# Editing a Small Binder Against an IS200-like Transposase Domain

The target is a transposase IS200-like domain-containing protein from Cyanophyceae, and the sequence shown may be one domain of it. Transposases of this family help mobile DNA elements move within genomes.

Target sequence: MKYNPDIHNRQSIRLRGYDYSQPGAYFVTICIYHKQCLLGEIKDQTVMLNCYGEVVKFNWFNLTRVYPLIQLDSFVIMPNHIHGIIILTDHSHTLSKVVQGFKTFSSRRINQLRSLSKVPVWQRGYYEHIIRDENALQKIREYIVNNPYNWNQDEMHPSHQFPISQNITTPLGRASAVNETSPPEF

The binder is a minibinder of 65 residues with three helices.

Starting design: MSAKLLAAYFSTGDPKMAEILREEAKDFLAEVKAKREKDPDSEILTRQIEFYEEMIKEFEKMIKQ

Co-folded model of the target and the binder:
Amino acid sequence: MKYNPDIHNRQSIRLRGYDYSQPGAYFVTICIYHKQCLLGEIKDQTVMLNCYGEVVKFNWFNLTRVYPLIQLDSFVIMPNHIHGIIILTDHSHTLSKVVQGFKTFSSRRINQLRSLSKVPVWQRGYYEHIIRDENALQKIREYIVNNPYNWNQDEMHPSHQFPISQNITTPLGRASAVNETSPPEF
Amino acid sequence: MSAKLLAAYFSTGDPKMAEILREEAKDFLAEVKAKREKDPDSEILTRQIEFYEEMIKEFEKMIKQ
Repeated sequence: MKYNPDIHNRQSIRLRGYDYSQPGAYFVTICIYHKQCLLGEIKDQTVMLNCYGEVVKFNWFNLTRVYPLIQLDSFVIMPNHIHGIIILTDHSHTLSKVVQGFKTFSSRRINQLRSLSKVPVWQRGYYEHIIRDENALQKIREYIVNNPYNWNQDEMHPSHQFPISQNITTPLGRASAVNETSPPEF
Repeated sequence: MSAKLLAAYFSTGDPKMAEILREEAKDFLAEVKAKREKDPDSEILTRQIEFYEEMIKEFEKMIKQ
């Protein structure tokens, strides 16, 4: 079932104890290993992707061909992480399988390009957040679009050289994220 | 967006990027072909194969410039 804000908002109780294999919209953040700025740089509030970033962009775009029953919404590639919205339209794929597939394809190509093997590209795990209504969806879309403009204040920025506490959470709950910038309140 | 337009979009201005993405498209093509072996009458998988074959051809044109 596609995410439908009118139905999900009307029946918000059904989102308690949410099963991440259920149809719905999911906000994800996937970070580069050790927060290395592997994918590019920010110049004049615009992301300038290098070849690794372009591989990531291509692989994200192709997710719907590997997983035909998902849909993709807003997405951004930052120098050391990505944010995106994945919509599960049925129960055939779990969110974790889709994210793992993305990591597997992109990391293989990136490691080939840098002539490395067994060196992680991505941090283990990822941040995920269930989008429960249309207002939250619009706020998350705006957060994604504005991410490059807010890079200097981003907790993932290299100038913030110490890990941020794992106890920082979004108002919409904790996720499996590790040392990542929390999404805004939605 | 067509395979031709997407190939131009991702590789614009850099034959080296086109070469990288040609190899990536070949990997996706191999994956889709393997799936079609198990479902040979699938129109969806057949269209995906055609998509990647067209995209690879467009990348090859860009590499030869």

The site lies mostly on target helices. One stretch supplies C51, E54, V55, K57, F58, N59, F61, N62, R65 and V66, and another supplies F105, S106, R109 and L113. The loop residue P68 sits at the edge. The surface is therefore mixed: greasy and aromatic around F58, F61 and F105, positively charged at R65 and R109, and polar at N59 and N62.

The structures and the binding outcomes below all come from computation; nothing has been measured in a laboratory.

In the starting model, the binder's helix 2 lies at the center. Its F28 sits among F58, N59, N62, V66 and F105 of the target, while its E24 pairs with R109. Helix 1 covers K57 and its neighbors, and helix 3 reaches R65 and N62. The starting design is the first current lead.

## 1. E to K at position 24, F to E at position 51

What happens when one candidate reverses the charge at position 24 on helix 2 and places a charge at position 51 on helix 3?

Predicted affinity falls sharply, and the current lead stays as it is. Before the edits, E24 forms a salt bridge with the target's R109, hydrogen-bonds to N59 and touches F58, while F51 lies against R65. The candidate's model is too uncertain to show what K24 and E51 do. One inference is that K24 would repel R109, since both are positive, but the two edits cannot be separated.

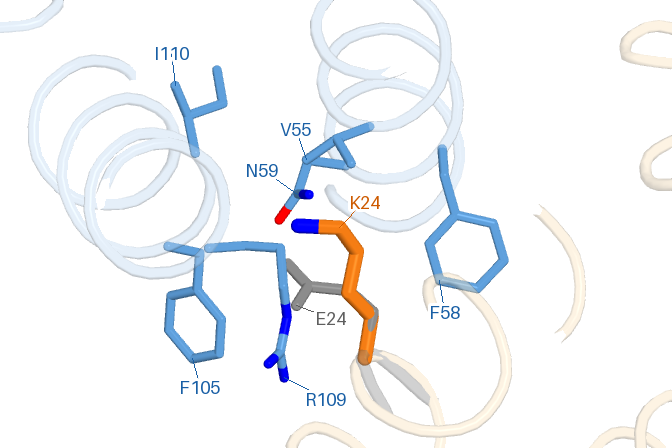
E to K at position 24, laid onto the earlier design's pose, with the old side chain gray, the new one orange and target residues including F58, N59 and R109 blue. In every panel, a dashed line is a polar contact in that particular model; the discussion ignores those that don't recur across predictions.

## 2. K to E at position 16, L to F at position 45

Can edits matter at K16 on helix 2 and L45 on helix 3, two positions with no steady contact to the target?

Predicted affinity rises, and both edits are carried into the new current lead. Neither E16 nor F45 gains a steady target contact of its own. The modelled changes appear elsewhere: the binder's E31 now forms a salt bridge with R108, and the side chain of Q48 hydrogen-bonds to the backbone of R65. The contacts do not show how the edits would cause this, or which one matters.

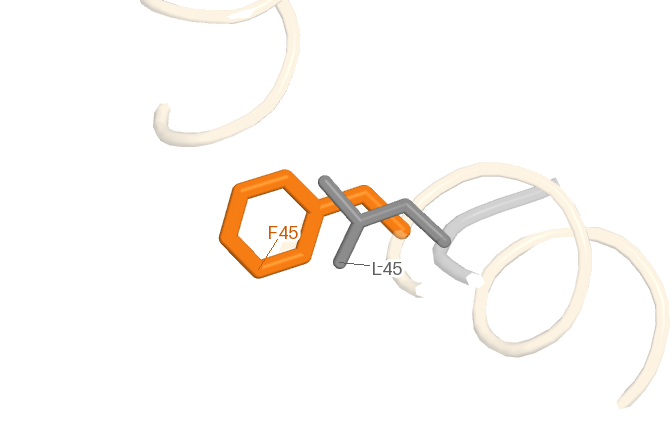
L to F at position 45, with no target residue close enough to be drawn.

## 3. Q to N at position 48

On helix 3, what does shortening a side chain by one carbon do while keeping its amide group?

This single edit is predicted to be helpful, so N48 joins the current lead. Q48 hydrogen-bonds to the backbone of the target's R65. N48 keeps that bond and also rests against R65. A plausible reason is size: the shorter side chain may sit more closely against the arginine while staying polar enough to hydrogen-bond.

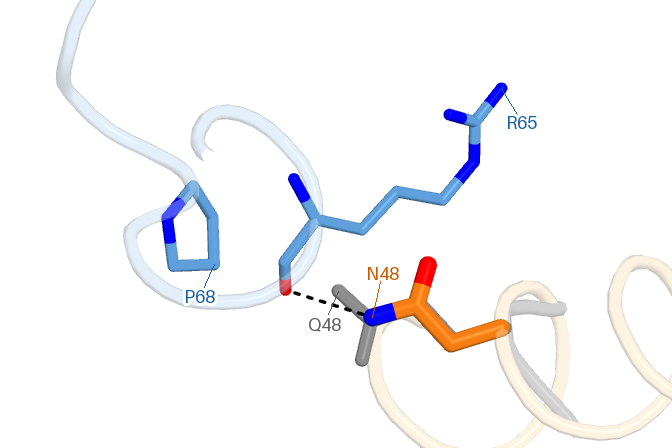
Q to N at position 48, with the target's R65 and P68.

## 4. E to P at position 24, F to I at position 51

How does a candidate fare with proline at position 24 and isoleucine at position 51?

The pair is predicted to be very harmful, and the current lead is kept. E24 had paired with R109 and touched F58; P24 instead lies near N62 and R65. F51 had covered R65; I51 now meets C51 and L113 of the target. The whole binder sits differently in this model, so the new contacts describe another arrangement, not a local swap. They cannot assign the loss to either edit.

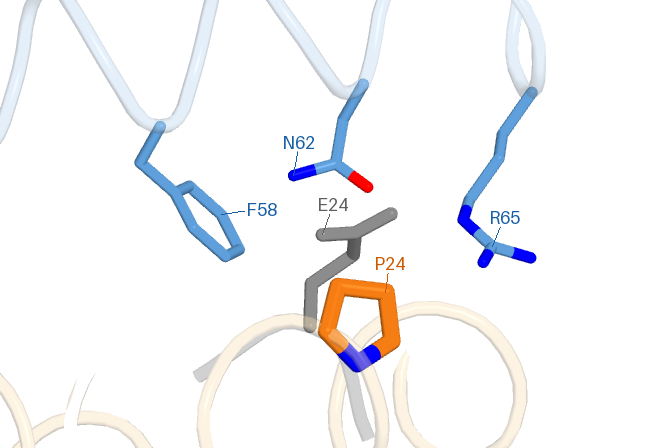
E to P at position 24, with the old binder laid onto the new pose and the target's F58, N62 and R65.

## 5. F to M at position 28, N to Y at position 48

What if the central aromatic residue of helix 2 becomes a flexible methionine while N48 becomes a tyrosine?

Predicted affinity is essentially unchanged, and neither edit is adopted. F28 touches F58, N59, N62, V66 and F105, whereas M28 keeps only N62 and F105. Y48 loses the hydrogen bond to the backbone of R65 but lies against R65 and P68. Elsewhere, the binder's E31 and K35 now reach V66, and F45 reaches P68. These gains may offset the losses, and methionine at least remains nonpolar.

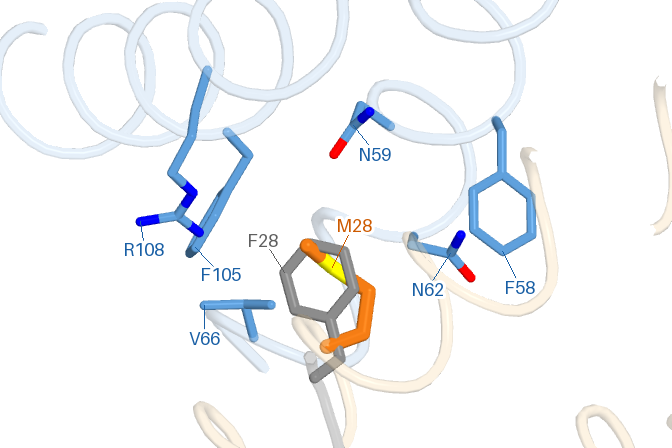
F to M at position 28, with target residues including F58, N62, V66 and F105.

## 6. I to M at position 20, F to S at position 28

Both positions are on helix 2. What does the candidate do with methionine at 20 and serine at 28?

Predicted affinity falls steeply, so both edits are dropped. I20 had rested against R109 and L113, but M20 only grazes the target's M1. F28 had filled the space among F58, N59, N62, V66 and F105, and S28 keeps no steady contact there. The binder also adopts a different pose. Serine is small and polar, which probably makes it a poor stand-in for phenylalanine, though M20 may share the blame.

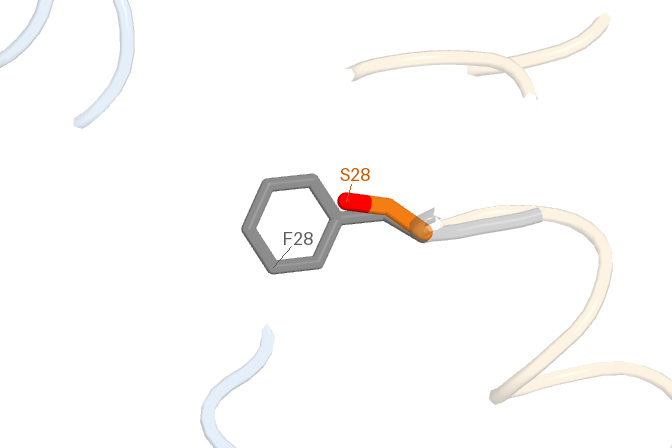
F to S at position 28, with the old binder laid onto the new pose and no target residue close enough to be drawn.

## 7. F to H at position 10, M to L at position 17

What follows from placing histidine at position 10 on helix 1 and leucine at position 17 on helix 2?

The pair is predicted to be harmless, with no gain to justify a new lead. F10 covers K57, F58 and F61, while H10 makes only slight contact with E54 and K57. M17 touches C51 and E54; L17 keeps E54. Meanwhile the binder's N48 gains a hydrogen bond to R65. That gain may compensate for the thinner contact at position 10, but the model does not prove it.

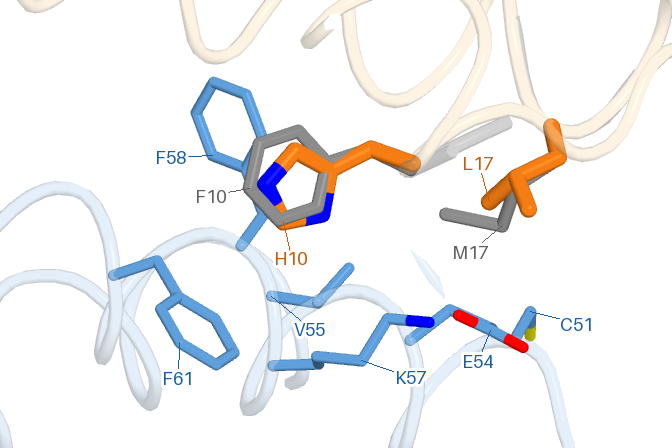
F to H at position 10 and M to L at position 17, with target residues including E54, K57, F58 and F61.

## 8. E to I at position 24, N to D at position 48

Can a greasy residue replace E24 while an acid replaces N48?

This candidate is predicted to diminish binding strongly, and the current lead stands. I24 touches V55, F58 and R109 but loses the salt bridge with R109. D48 gains a salt bridge with R65 and loses the hydrogen bond to its backbone. E23, E31 and K35 of the binder find extra contacts, while I20 loses R109 and F28 loses F58. Isoleucine cannot replace the lost charge pairing, which may contribute, but D48 changed as well.

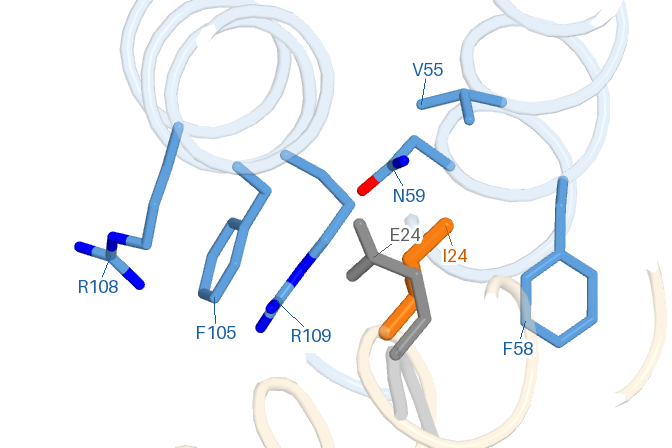
E to I at position 24, with target residues including V55, F58 and R109.

## 9. I to W at position 20, E to D at position 23

What does a much larger side chain do at position 20, alongside a shorter acid at position 23?

Predicted affinity drops by a large margin, and neither edit is kept. I20 sits against the target's R109 and L113; W20 keeps L113 but trades R109 for C51. D23 preserves the hydrogen bond that the binder's backbone makes to R109. Tryptophan's bulk may be hard to accommodate here, but the contacts alone do not explain so large a fall.

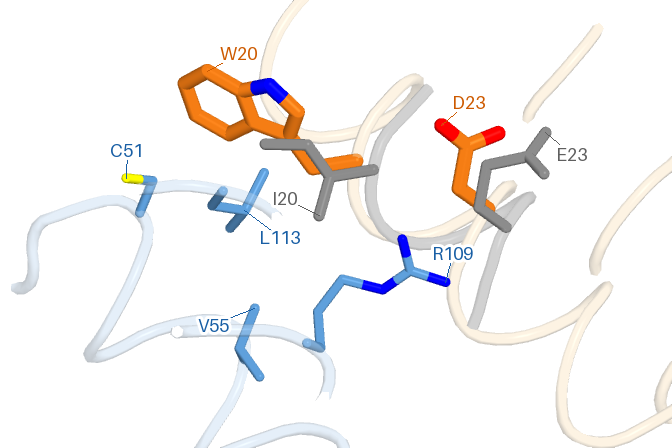
I to W at position 20 and E to D at position 23, with the target's C51, V55, R109 and L113.

## 10. F to H at position 10

What does histidine do at position 10 when it is the only edit?

Predicted affinity barely moves, and F10 remains in the current lead. H10 touches the same three target residues as F10: K57, F58 and F61. The neighboring Y9 of the binder also reaches F61. Histidine is smaller and more polar than phenylalanine but still aromatic, which may be why it is tolerated.

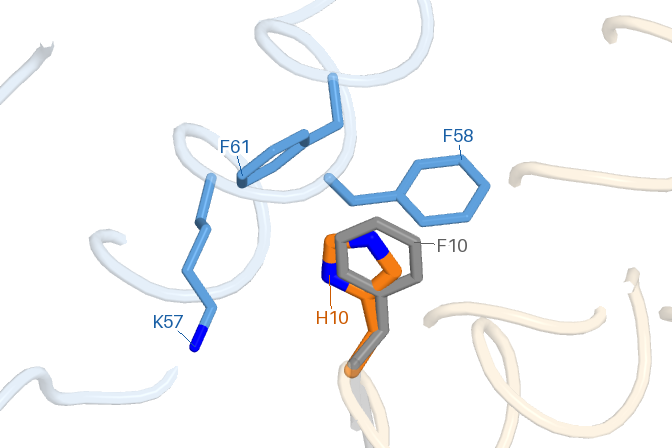
F to H at position 10, with the target's K57, F58 and F61.

## 11. L to F at position 21, F to R at position 28

On helix 2, how does the candidate respond to phenylalanine at 21 and arginine at 28?

The combination is predicted to be very harmful, and the lead does not change. L21 normally rests against F58, and F28 occupies the pocket lined by F58, N59, N62, V66 and F105. The new model is not reliable enough to place either replacement. A positive charge probably suits that largely greasy pocket poorly, especially with target arginines nearby, but F21 could also contribute.

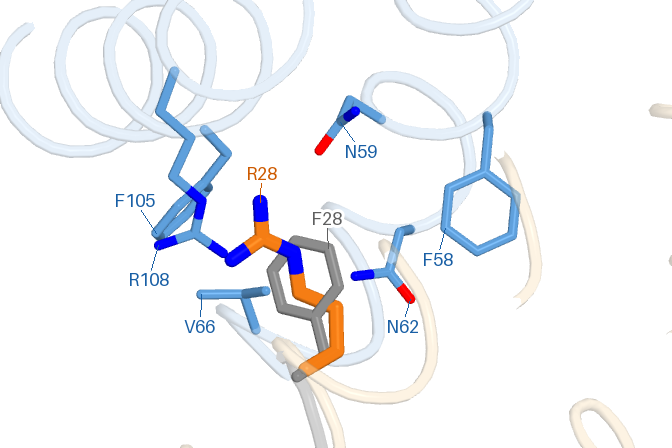
F to R at position 28, laid onto the earlier design's pose, with target residues including F58, N62, V66 and F105.

## 12. L to W at position 21, E to L at position 31

What if helix 2 carries tryptophan at position 21 and loses the acid at position 31?

Predicted affinity falls far below that of the current lead, which is retained. L21 had touched F58, while W21 meets K57 and F61. E31 had made slight contact with F105, and L31 comes only loosely near the target's T46. The binder shifts to a different pose. Tryptophan may be too large for leucine's place, but the loss of E31's negative charge is an equally open possibility.

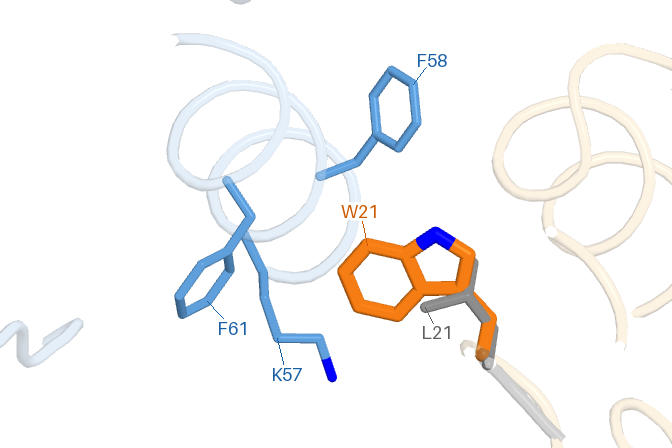
L to W at position 21, with the old binder laid onto the new pose and the target's K57, F58 and F61.

## 13. E to M at position 24, Y to F at position 52

Can the interface do without the charge at position 24 and the hydroxyl group at position 52 on helix 3?

The two edits together are predicted to be harmless, and the lead stays unchanged. M24 gives up the salt bridge with R109 but spreads over V55, F58, N59, F105, S106 and R109. F52 still covers N62 and R65 without the hydrogen bond to N62. Other contacts come and go, including the loss of the bond from E23's backbone to R109. Methionine's long nonpolar side chain may repay the lost charge through wider contact.

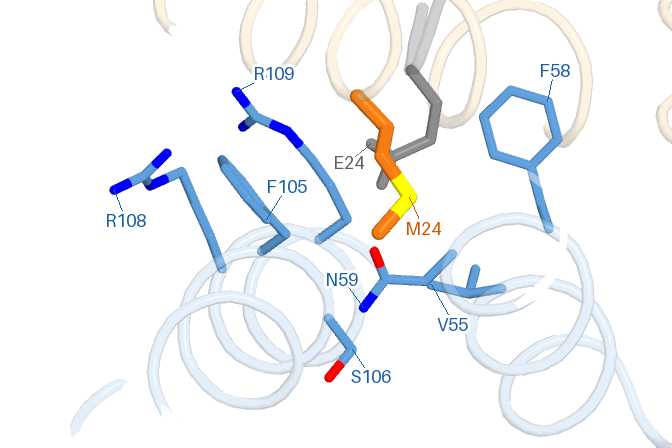
E to M at position 24, with target residues including V55, F58, F105 and R109.

## 14. M to L at position 17, K to Q at position 35

What happens on helix 2 when leucine takes position 17 and a neutral glutamine takes position 35?

Together they are predicted to boost binding, and both pass into the new current lead. L17 keeps M17's contact with E54 but gives up C51. K35 had no steady contact, and Q35 only skims V66. Elsewhere, the binder's D27 reaches F105, E31 reaches V66 and F45 reaches P68. Removing a positive charge near an arginine-rich surface may help, but neither edit is tested alone.

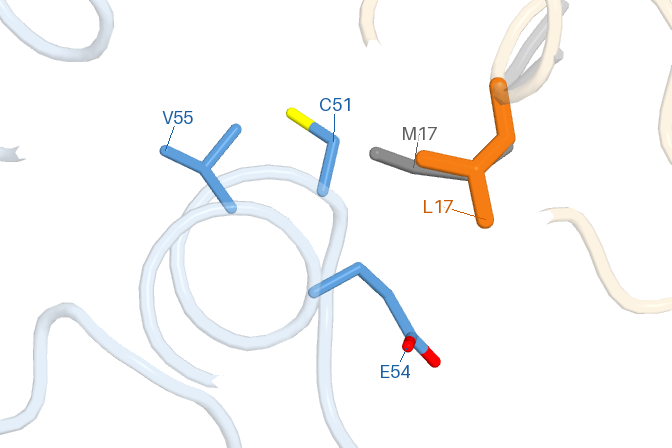
M to L at position 17, with the target's C51, E54 and V55.

## 15. E to V at position 24, V to W at position 32

Does a small greasy residue at 24 work alongside a large aromatic one at 32?

Predicted affinity plunges, and both edits are left out. V24 touches V55, F58 and R109, losing E24's salt bridge with R109 and hydrogen bond to N59. W32 gains contact with R65, V66 and F186, and the binder's E31 and Q35 also reach F186. In exchange, I20 loses R109, D27 loses F105 and F28 loses F58. Valine is too short to spread as M24 did, which may matter, but W32's role remains unresolved.

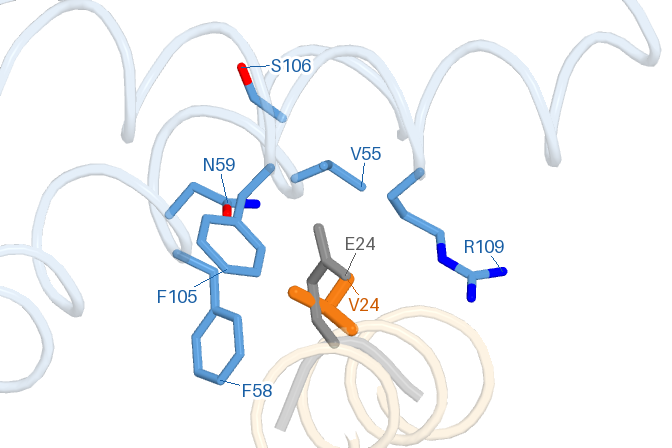
E to V at position 24, with target residues including V55, F58, N59 and R109.

## 16. T to I at position 12, F to Y at position 28

What do isoleucine in the loop at position 12 and tyrosine at position 28 bring?

Predicted affinity holds level, so the current lead is unchanged. I12 grazes E54 just as T12 did. Y28 keeps every contact of F28 and adds hydrogen bonds to N59, including one to its backbone. Q35 also gains a hydrogen bond to the backbone of V66. Tyrosine keeps the aromatic ring, which may explain the tolerance, but the extra bonds bring no predicted benefit.

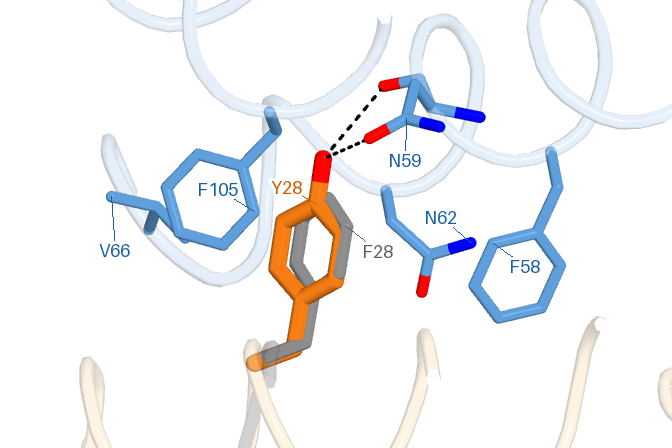
F to Y at position 28, with the target's F58, N59, N62, V66 and F105.

## The design that emerges

The best design carries K16E, M17L, K35Q, L45F and Q48N. Its predicted affinity is far above that of the starting design, and its interface is modelled with confidence.

Final design: MSAKLLAAYFSTGDPELAEILREEAKDFLAEVKAQREKDPDSEIFTRNIEFYEEMIKEFEKMIKQ

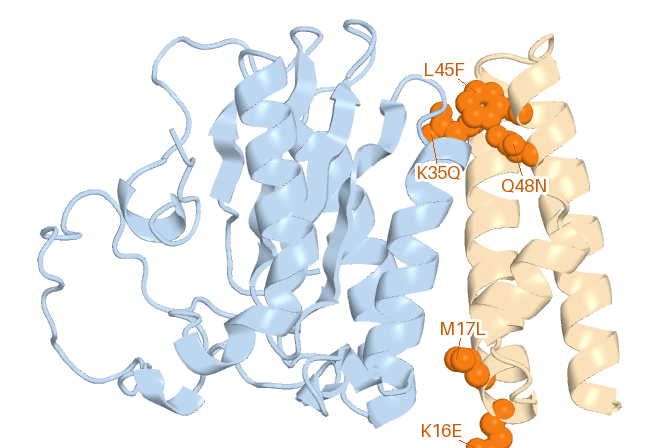
The whole final complex, with the target pale blue, the binder pale orange and the side chains that differ from the start shown as orange spheres.

## What this target wants from a binder

The predictions favor a helix 2 that meets the target's greasy center with a sizeable nonpolar or aromatic side chain at position 28. Phenylalanine, tyrosine and methionine all hold up there, while serine and arginine appear only in candidates that fall sharply. Leucine at 21 and isoleucine at 20 are the safer choices, since every candidate that replaces either one does badly, always with a second edit present.

At position 24, glutamate suits R109 through opposite charge. Methionine is tolerated, so the charge is not strictly required; lysine, proline, isoleucine and valine all occur in losing pairs. Keeping the acids at 27 and 31 also fits the positive surface, though 27 is never varied and 31 changes only alongside 21.

On helix 3, position 48 offers the clearest lesson: asparagine is favored over glutamine on its own, keeping a polar link to the backbone of R65. Aromatic residues at 51 and 52 cover R65, and 52 seems able to lose its hydroxyl. On helix 1, position 10 accepts either phenylalanine or histidine.

The predictions therefore advise against placing positive charge or a small polar residue in the central pocket, and against adding bulk at 20 or 21. They also suggest that new contacts alone are a poor guide, because several candidates gain them without any predicted benefit.